# Substitutions in a minibinder against adenosylmethionine decarboxylase

The target is adenosylmethionine decarboxylase from the DPANN group.

Target sequence: MKMGMGTHLLVNLYGCPVELLKKSKLVLKLLNETVKEAKLHKVGESEHQFKPYGATAFVLLAESHISIHTWPEKNGMAALDIFTCGKEGDAYEAFKVLTKKFKPTKIEIKRVKR

Starting binder sequence: DDEIKKKLNELADYMFDVFPDPSDDVQYLKFLLFQMMITYDDIKEASKKGDDKKVKKLLKLARKYFNKFVKLFEKGMKEKNQ

The predicted pose of the binder on its target:
Amino acid sequence: MKMGMGTHLLVNLYGCPVELLKKSKLVLKLLNETVKEAKLHKVGESEHQFKPYGATAFVLLAESHISIHTWPEKNGMAALDIFTCGKEGDAYEAFKVLTKKFKPTKIEIKRVKR
Amino acid sequence: DDEIKKKLNELADYMFDVFPDPSDDVQYLKFLLFQMMITYDDIKEASKKGDDKKVKKLLKLARKYFNKFVKLFEKGMKEKNQ
Repeated sequence: MKMGMGTHLLVNLYGCPVELLKKSKLVLKLLNETVKEAKLHKVGESEHQFKPYGATAFVLLAESHISIHTWPEKNGMAALDIFTCGKEGDAYEAFKVLTKKFKPTKIEIKRVKR
Repeated sequence: DDEIKKKLNELADYMFDVFPDPSDDVQYLKFLLFQMMITYDDIKEASKKGDDKKVKKLLKLARKYFNKFVKLFEKGMKEKNQ
């Protein structure tokens, strides 16, 4: 039996509709919807608006987090960290919902077990 | 929970285990896998609602993703051996 500290997905999204990535409040809203639909327990959040567009957003989970940084001007690019401390399926569930919300046309994803 | 969801999660685990530093082709395989997982969830929801027309549509979509995945799997295995 092996006990890990969690599953960490390192995610690059490409080709997201630019309007989804411009404003930090919308990006954060999509993260909050992701957390809710993936049935994860949110305990906090933060966001930062870059000029003229682009965002950093962070949702703190009971034992982990989801973070995003967006570059709408670079072919709708975003980078995410998805860290969950429960079952590996929790991270996969979050990623599934993220792709439905952010609508990328191409992804790069790596998994690191902690 | 259900057996199919467990097997899809196991396949995802396998893909990450076997391809820790994946090529673009392998990344597309992972994308297709997650699309199949999404489609399976959607089939379950439509079936629960008795929406037989939607279930038929989604099964067709699931078959398309599966066929693409199988066709491209050879490229991923070839890359791992390089």

All structures and binding effects described here are computed, not measured.

## D to F at position 13

In the binder's first helix, D13 rests against the target's Y92, hydrogen bonds to it and forms a salt bridge with R111, while lying near the like-charged E88. With D to F at position 13, the predicted interface is far worse than that of the starting design.

The mutant has no reliable bound arrangement. The phenyl ring may be too bulky here, and it cannot replace the polar interactions. The starting design remains the running best.

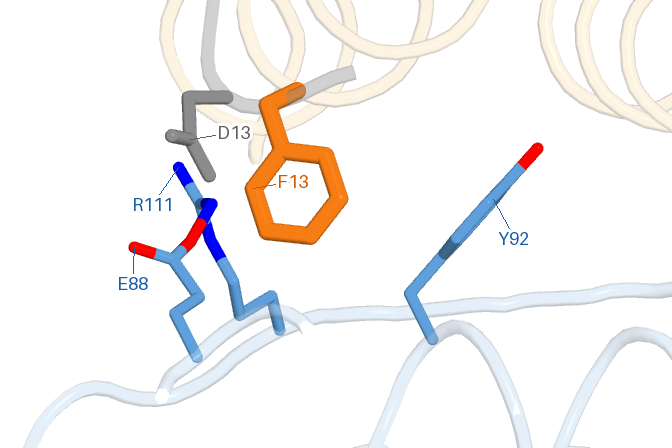
D to F at position 13, with the old side chain in gray, the new one in orange and target residues E88, Y92 and R111 in blue. Only one of the repeated predictions is pictured each time, with dashes for its possible hydrogen bonds; some don't hold up in repeat predictions, and the text doesn't count them.

## Q to N at position 27

Q27, in the binder's second helix, lies against E108 and I109 on a target strand and hydrogen bonds to the I109 backbone. With Q to N at position 27, the binder is predicted to grip the target far more tightly.

N27 keeps that hydrogen bond and now touches the target's I107 and E108, although binder K30 loses its own bond to the I109 backbone. Asparagine carries the same amide on a shorter side chain, which probably suits the spacing between helix and strand. This mutant becomes the running best.

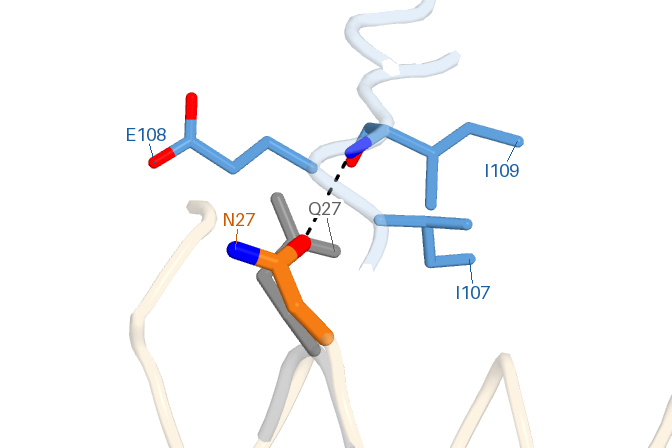
Q to N at position 27, beside target residues I107, E108 and I109.

## D to T at position 13, F to I at positions 31 and 34

Binder D13 now has polar contacts with the target's Y92, R111 and K113. On the second helix, F31 touches target I107, and F34 lies against target Y92, F95 and K96. With D to T at position 13 and F to I at positions 31 and 34, predicted affinity falls sharply.

No dependable complex emerges. The shorter, branched isoleucines may fail to cover the surface that the rings reach, but the substitutions cannot be judged separately. None is kept.

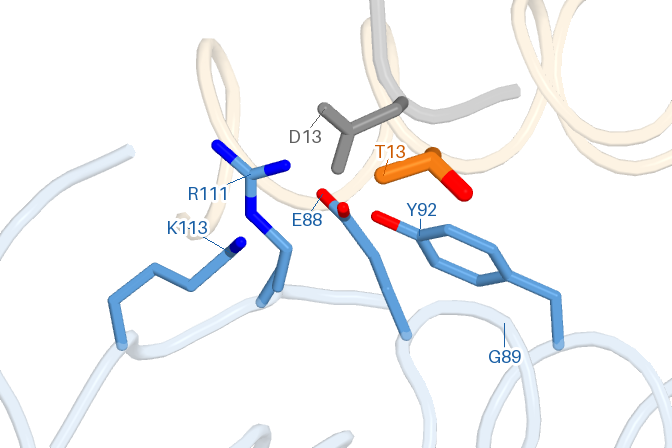
D to T at position 13, overlaid on the earlier pose with target E88, G89, Y92, R111 and K113.

## F to D at position 16

F16 in the binder's first helix spans Y92 on a target helix and I109 and R111 on the neighboring strand. The interface computed for F to D at position 16 is far worse than that of the running best.

The mutant's placement is uncertain. Exchanging a broad hydrophobic ring for a small carboxylate probably leaves this patch uncovered and puts a charge where it is costly to bury. F16 stays.

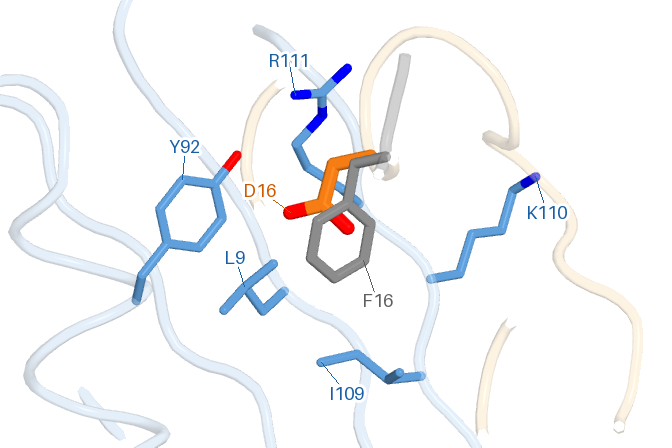
F to D at position 16, overlaid on the earlier pose with target L9, Y92, I109, K110 and R111.

## N to M at position 27

Binder N27 touches the target's I107 and E108 and hydrogen bonds to the I109 backbone. The form with N to M at position 27 is expected to hold the target far less tightly.

Its contacts cannot be assigned with confidence. Methionine is longer and has no side-chain amide, so it likely sacrifices both the close fit and the hydrogen bond. N27 is retained.

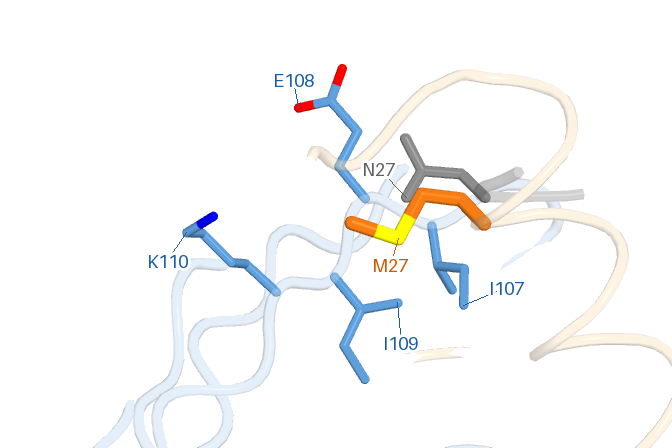
N to M at position 27, overlaid on the earlier pose with target I107, E108, I109 and K110.

## D to W at position 13

Binder D13 hydrogen bonds with target Y92, makes a backbone hydrogen bond with R111 and pairs with the charges of R111 and K113. With D to W at position 13, modelled affinity decreases.

W13 lies against the target's E88 and Y92 but makes none of those polar interactions. Elsewhere, binder K5 loses its salt bridge to target E93, binder D24 approaches the like-charged target E108, and binder F31 gains contact with target T105. The large ring seems to unsettle the interface, and it is not kept.

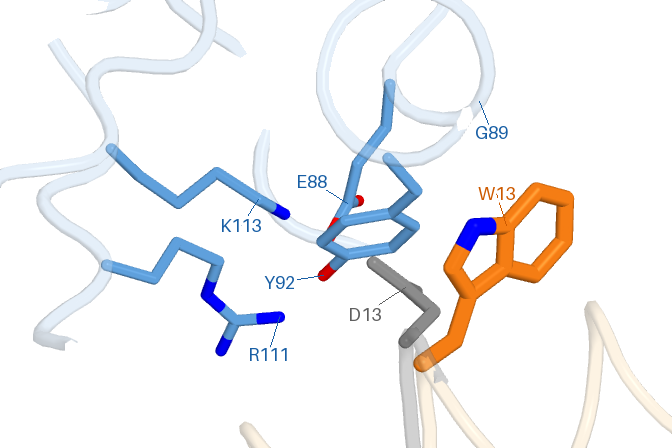
D to W at position 13, with target E88, G89, Y92, R111 and K113.

## K to W at position 5

Near the start of the binder's first helix, K5 forms a salt bridge with target E93 but also sits close to the positive target K96. For K to W at position 5, the predicted interface is about equal to that of the running best.

W5 rests against K96. The new packing and the relief of repulsion may offset the lost salt bridge. The running best is unchanged.

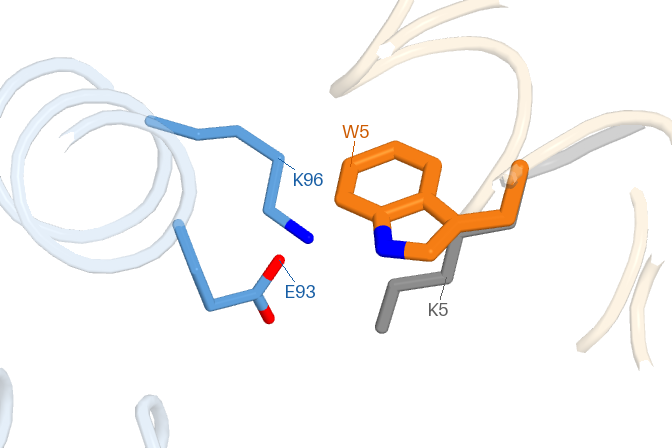
K to W at position 5, with target E93 and K96.

## F to Y at position 16, D to E at position 17, F to R at position 34

Binder F16 touches the target's Y92, I109 and R111, its neighbor D17 pairs with R111, and binder F34 covers target Y92, F95 and K96. A mutant with F to Y at position 16, D to E at position 17 and F to R at position 34 is predicted to grip far less tightly.

It finds no well-defined position on the target. Arginine would bring a positive charge onto an aromatic patch beside K96, a plausible cause, though the other substitutions may contribute. All are set aside.

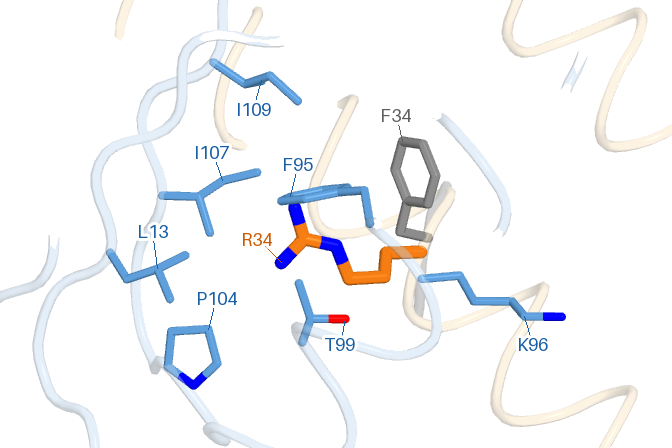
F to R at position 34, overlaid on the earlier pose with target L13, F95, K96, T99, P104, I107 and I109.

## P to D at position 20, N to H at position 27, F to L at position 31

P20, in a binder loop, only grazes target K110. Binder N27 bonds to the target's I109 backbone, and binder F31 touches target I107. With P to D at position 20, N to H at position 27 and F to L at position 31, computed affinity drops steeply.

The bound geometry is unresolved. A poorer fit along the target strand or a more flexible loop could be responsible, and this mutant does not distinguish them. The running best stands.

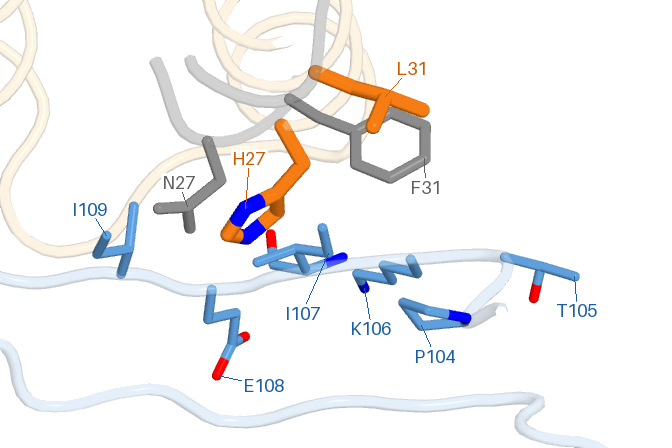
N to H at position 27 and F to L at position 31, with target residues P104 through I109.

## N to H at position 9

N9 in the binder's first helix makes only glancing contact with target Y92. The interface predicted for N to H at position 9 is better than that of the running best.

H9 lies against the target's G89 and E93 and hydrogen bonds to E93, while binder K5 also settles against E93. The imidazole ring probably fills space beside the glycine while offering the carboxylate a polar partner. H9 joins N27 in the running best.

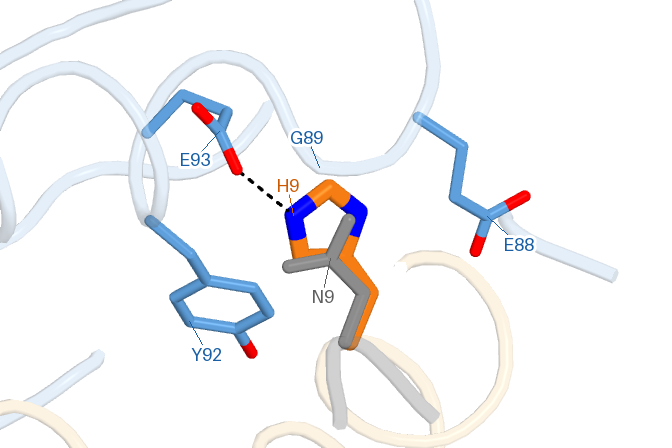
N to H at position 9, with target E88, G89, Y92 and E93.

## N to Q at position 27

Binder N27 still sits against target I107 and E108, bonded to the I109 backbone. With N to Q at position 27, which restores the starting residue, the modelled grip is far weaker.

Q27 keeps the hydrogen bond, but its packing moves from I107 to I109. Binder D13 loses its backbone hydrogen bond with target R111, and binder D24 nears the like-charged E108. Added contacts from binder H9 to target Y92 and binder F16 to target K110 evidently do not compensate. Side-chain length again appears to matter, and N27 stays.

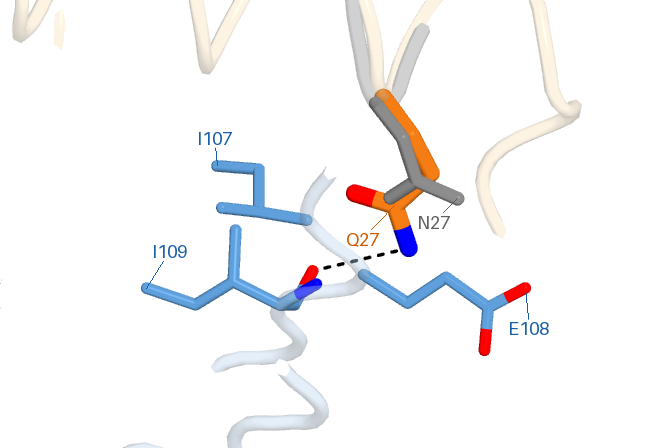
N to Q at position 27, with target I107, E108 and I109.

## D to E at position 24

D24, early in the binder's second helix, scarcely reaches target K106. With D to E at position 24, predicted affinity is roughly maintained.

The longer E24 forms a salt bridge with K106. Such a pair at the rim of an interface may gain little, because water competes for both charges. The running best keeps D24.

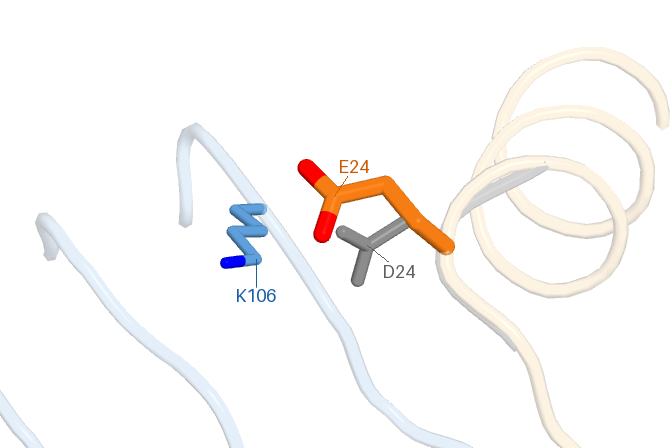
D to E at position 24, with target K106.

## M to W at position 37

M37 on the binder's second helix leans on target K96. For M to W at position 37, the computed interface is about as good as that of the running best.

W37 reaches target Y92 as well as K96. Binder K5 stops packing against target E93, and binder D41 is no longer close to that like charge. There appears to be room for a larger ring but no net benefit, so M37 remains.

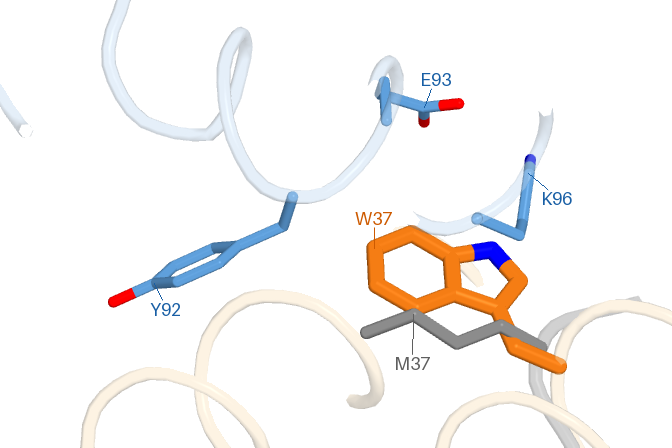
M to W at position 37, with target Y92, E93 and K96.

## F to Q at position 16

Binder F16 covers the patch formed by the target's Y92, I109 and R111. The form with F to Q at position 16 is predicted to bind far less tightly.

No trustworthy bound structure is obtained. Since neutral glutamine fares poorly, as aspartate does, the likely problem is the loss of hydrophobic surface and not charge alone. F16 is retained.

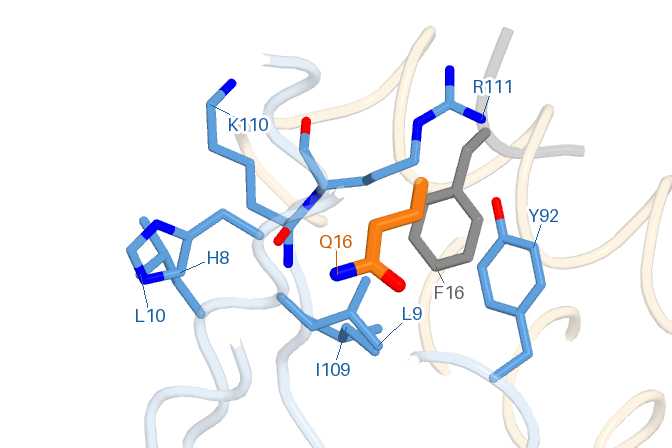
F to Q at position 16, overlaid on the earlier pose with target H8, L9, L10, Y92, I109, K110 and R111.

## F to M at position 16

The same binder ring, lying against target Y92, I109 and R111, is now replaced by a flexible nonpolar chain. With F to M at position 16, expected affinity decreases.

M16 touches the same residues. Binder K30 regains its bond to the I109 backbone, while binder D42 loses its salt bridge to target K100. The penalty is milder than with aspartate or glutamine, suggesting that hydrophobicity preserves the contact but a flat ring fits better. F16 stays.

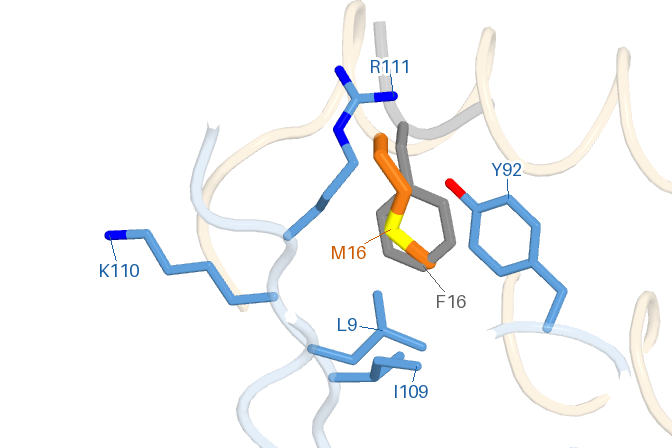
F to M at position 16, with target L9, Y92, I109, K110 and R111.

## F to Q at position 16, F to M at position 31, F to N at position 34

Together, binder F16, F31 and F34 cover the target's Y92, F95, K96, I107, I109 and R111. With F to Q at position 16, F to M at position 31 and F to N at position 34, the predicted interface is far worse than that of the running best.

The mutant cannot be placed reliably and is not kept. Q16 alone causes a large predicted loss, so the result says little about positions 31 and 34.

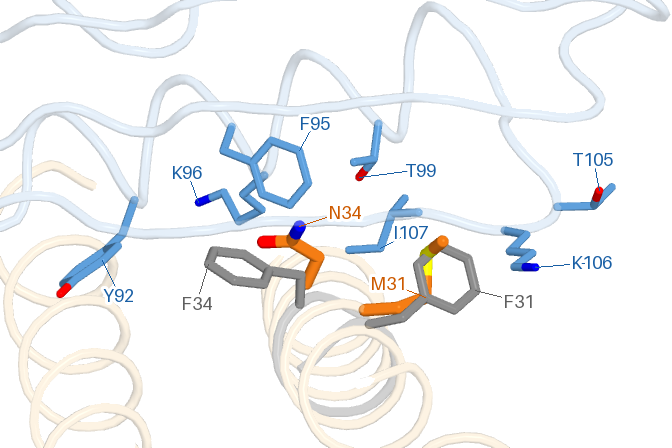
F to N at position 34 and F to M at position 31, overlaid on the earlier pose with target Y92, F95, K96, T99, T105, K106 and I107.

## D to E at position 21

D21, in the loop after the binder's first helix, forms a salt bridge with target K110. With D to E at position 21, the binder is expected to grip about as tightly as before.

E21 makes the same salt bridge, the flexible lysine presumably accommodating the extra length. The running best keeps D21.

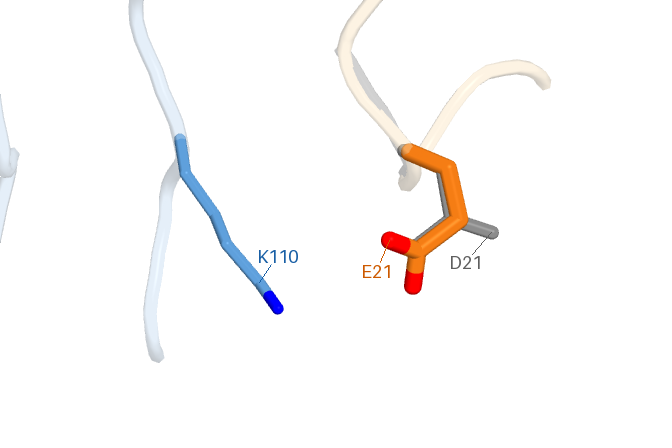
D to E at position 21, with target K110.

## D to E at position 42

D42 on the binder's second helix pairs with target K100. With D to E at position 42, computed affinity is essentially unchanged.

E42 has no persistent contact with the target, which suggests that the original salt bridge contributes little. The substitution is not carried forward.

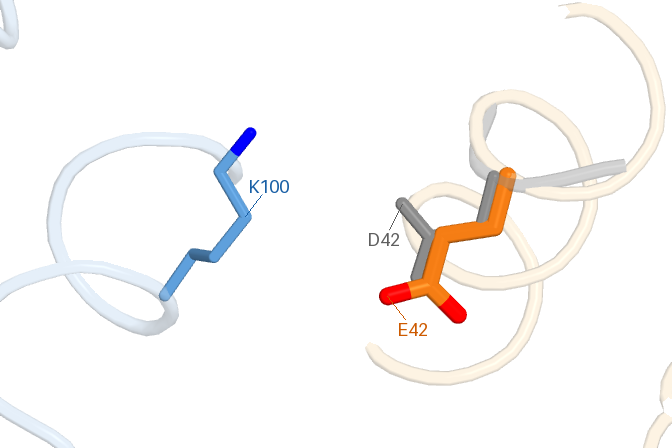
D to E at position 42, with target K100.

## K to T at position 5, D to S at position 13, V to I at position 55

Binder K5 touches and pairs with target E93. Binder D13 bonds with the target's Y92 and R111 but lies near the negative E88, and V55 in the binder's third helix makes no lasting target contact. With K to T at position 5, D to S at position 13 and V to I at position 55, the predicted interface is better than that of the running best.

T5 only brushes E93, and I55 stays off the interface. S13 gives up the salt bridge and the Y92 contacts, keeps the backbone hydrogen bond with R111 and gains a hydrogen bond to E88. Binder H9 now also touches Y92. Turning repulsion from E88 into a hydrogen bond is a plausible benefit, but no substitution here is tested alone. This mutant becomes the running best.

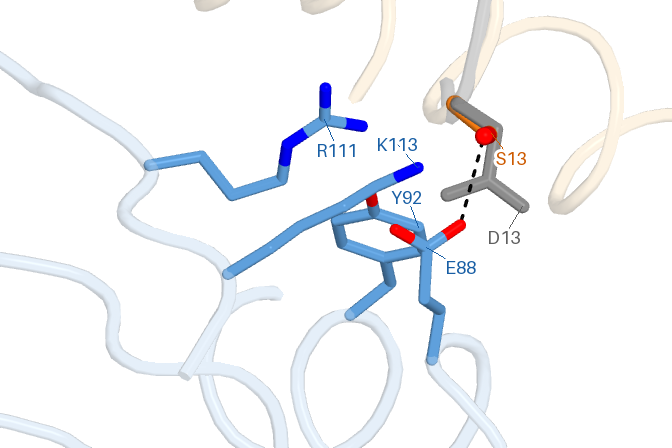
D to S at position 13, with target E88, Y92, R111 and K113.

## The design with T5, H9, S13, N27 and I55

The best design overall carries these five substitutions and is predicted to bind far better than the starting design, with a confidently modelled interface.

Final binder sequence: DDEITKKLHELASYMFDVFPDPSDDVNYLKFLLFQMMITYDDIKEASKKGDDKKIKKLLKLARKYFNKFVKLFEKGMKEKNQ

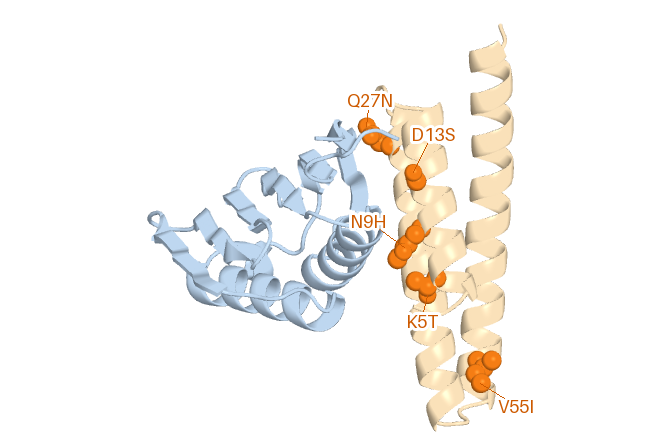
The final complex, with the target in pale blue, the binder in pale orange and side chains that differ from the start as orange spheres.

## What this target wants from a binder

The predictions favor a hydrophobic center spanning the target helix at Y92, F95 and K96 and the strand from I107 to R111. Binder position 16 does best with phenylalanine: methionine is worse, and aspartate and glutamine are far worse. Binder F31 and F34 also seem worth keeping, although they are changed only alongside other residues. Binder A12, K30, M37 and I38 extend the packing.

Around this center, the predictions favor polar side chains of suitable size. At binder position 27, asparagine offers a short amide to the target's I109 backbone, and the longer glutamine and methionine are best avoided. At position 9, histidine reaches target G89 and E93. Position 13 suits a small hydrogen-bonding residue, serine in the best design, and disfavors bulky aromatics.

Binder D17, D41 and D42 meet the target's positive R111, K113, K96 and K100, but changes to outlying salt bridges at positions 5, 21, 24 and 42 individually make little predicted difference. The predictions favor preserving the aromatic center and fitting the nearby hydrogen bonds over adding charge pairs at the rim.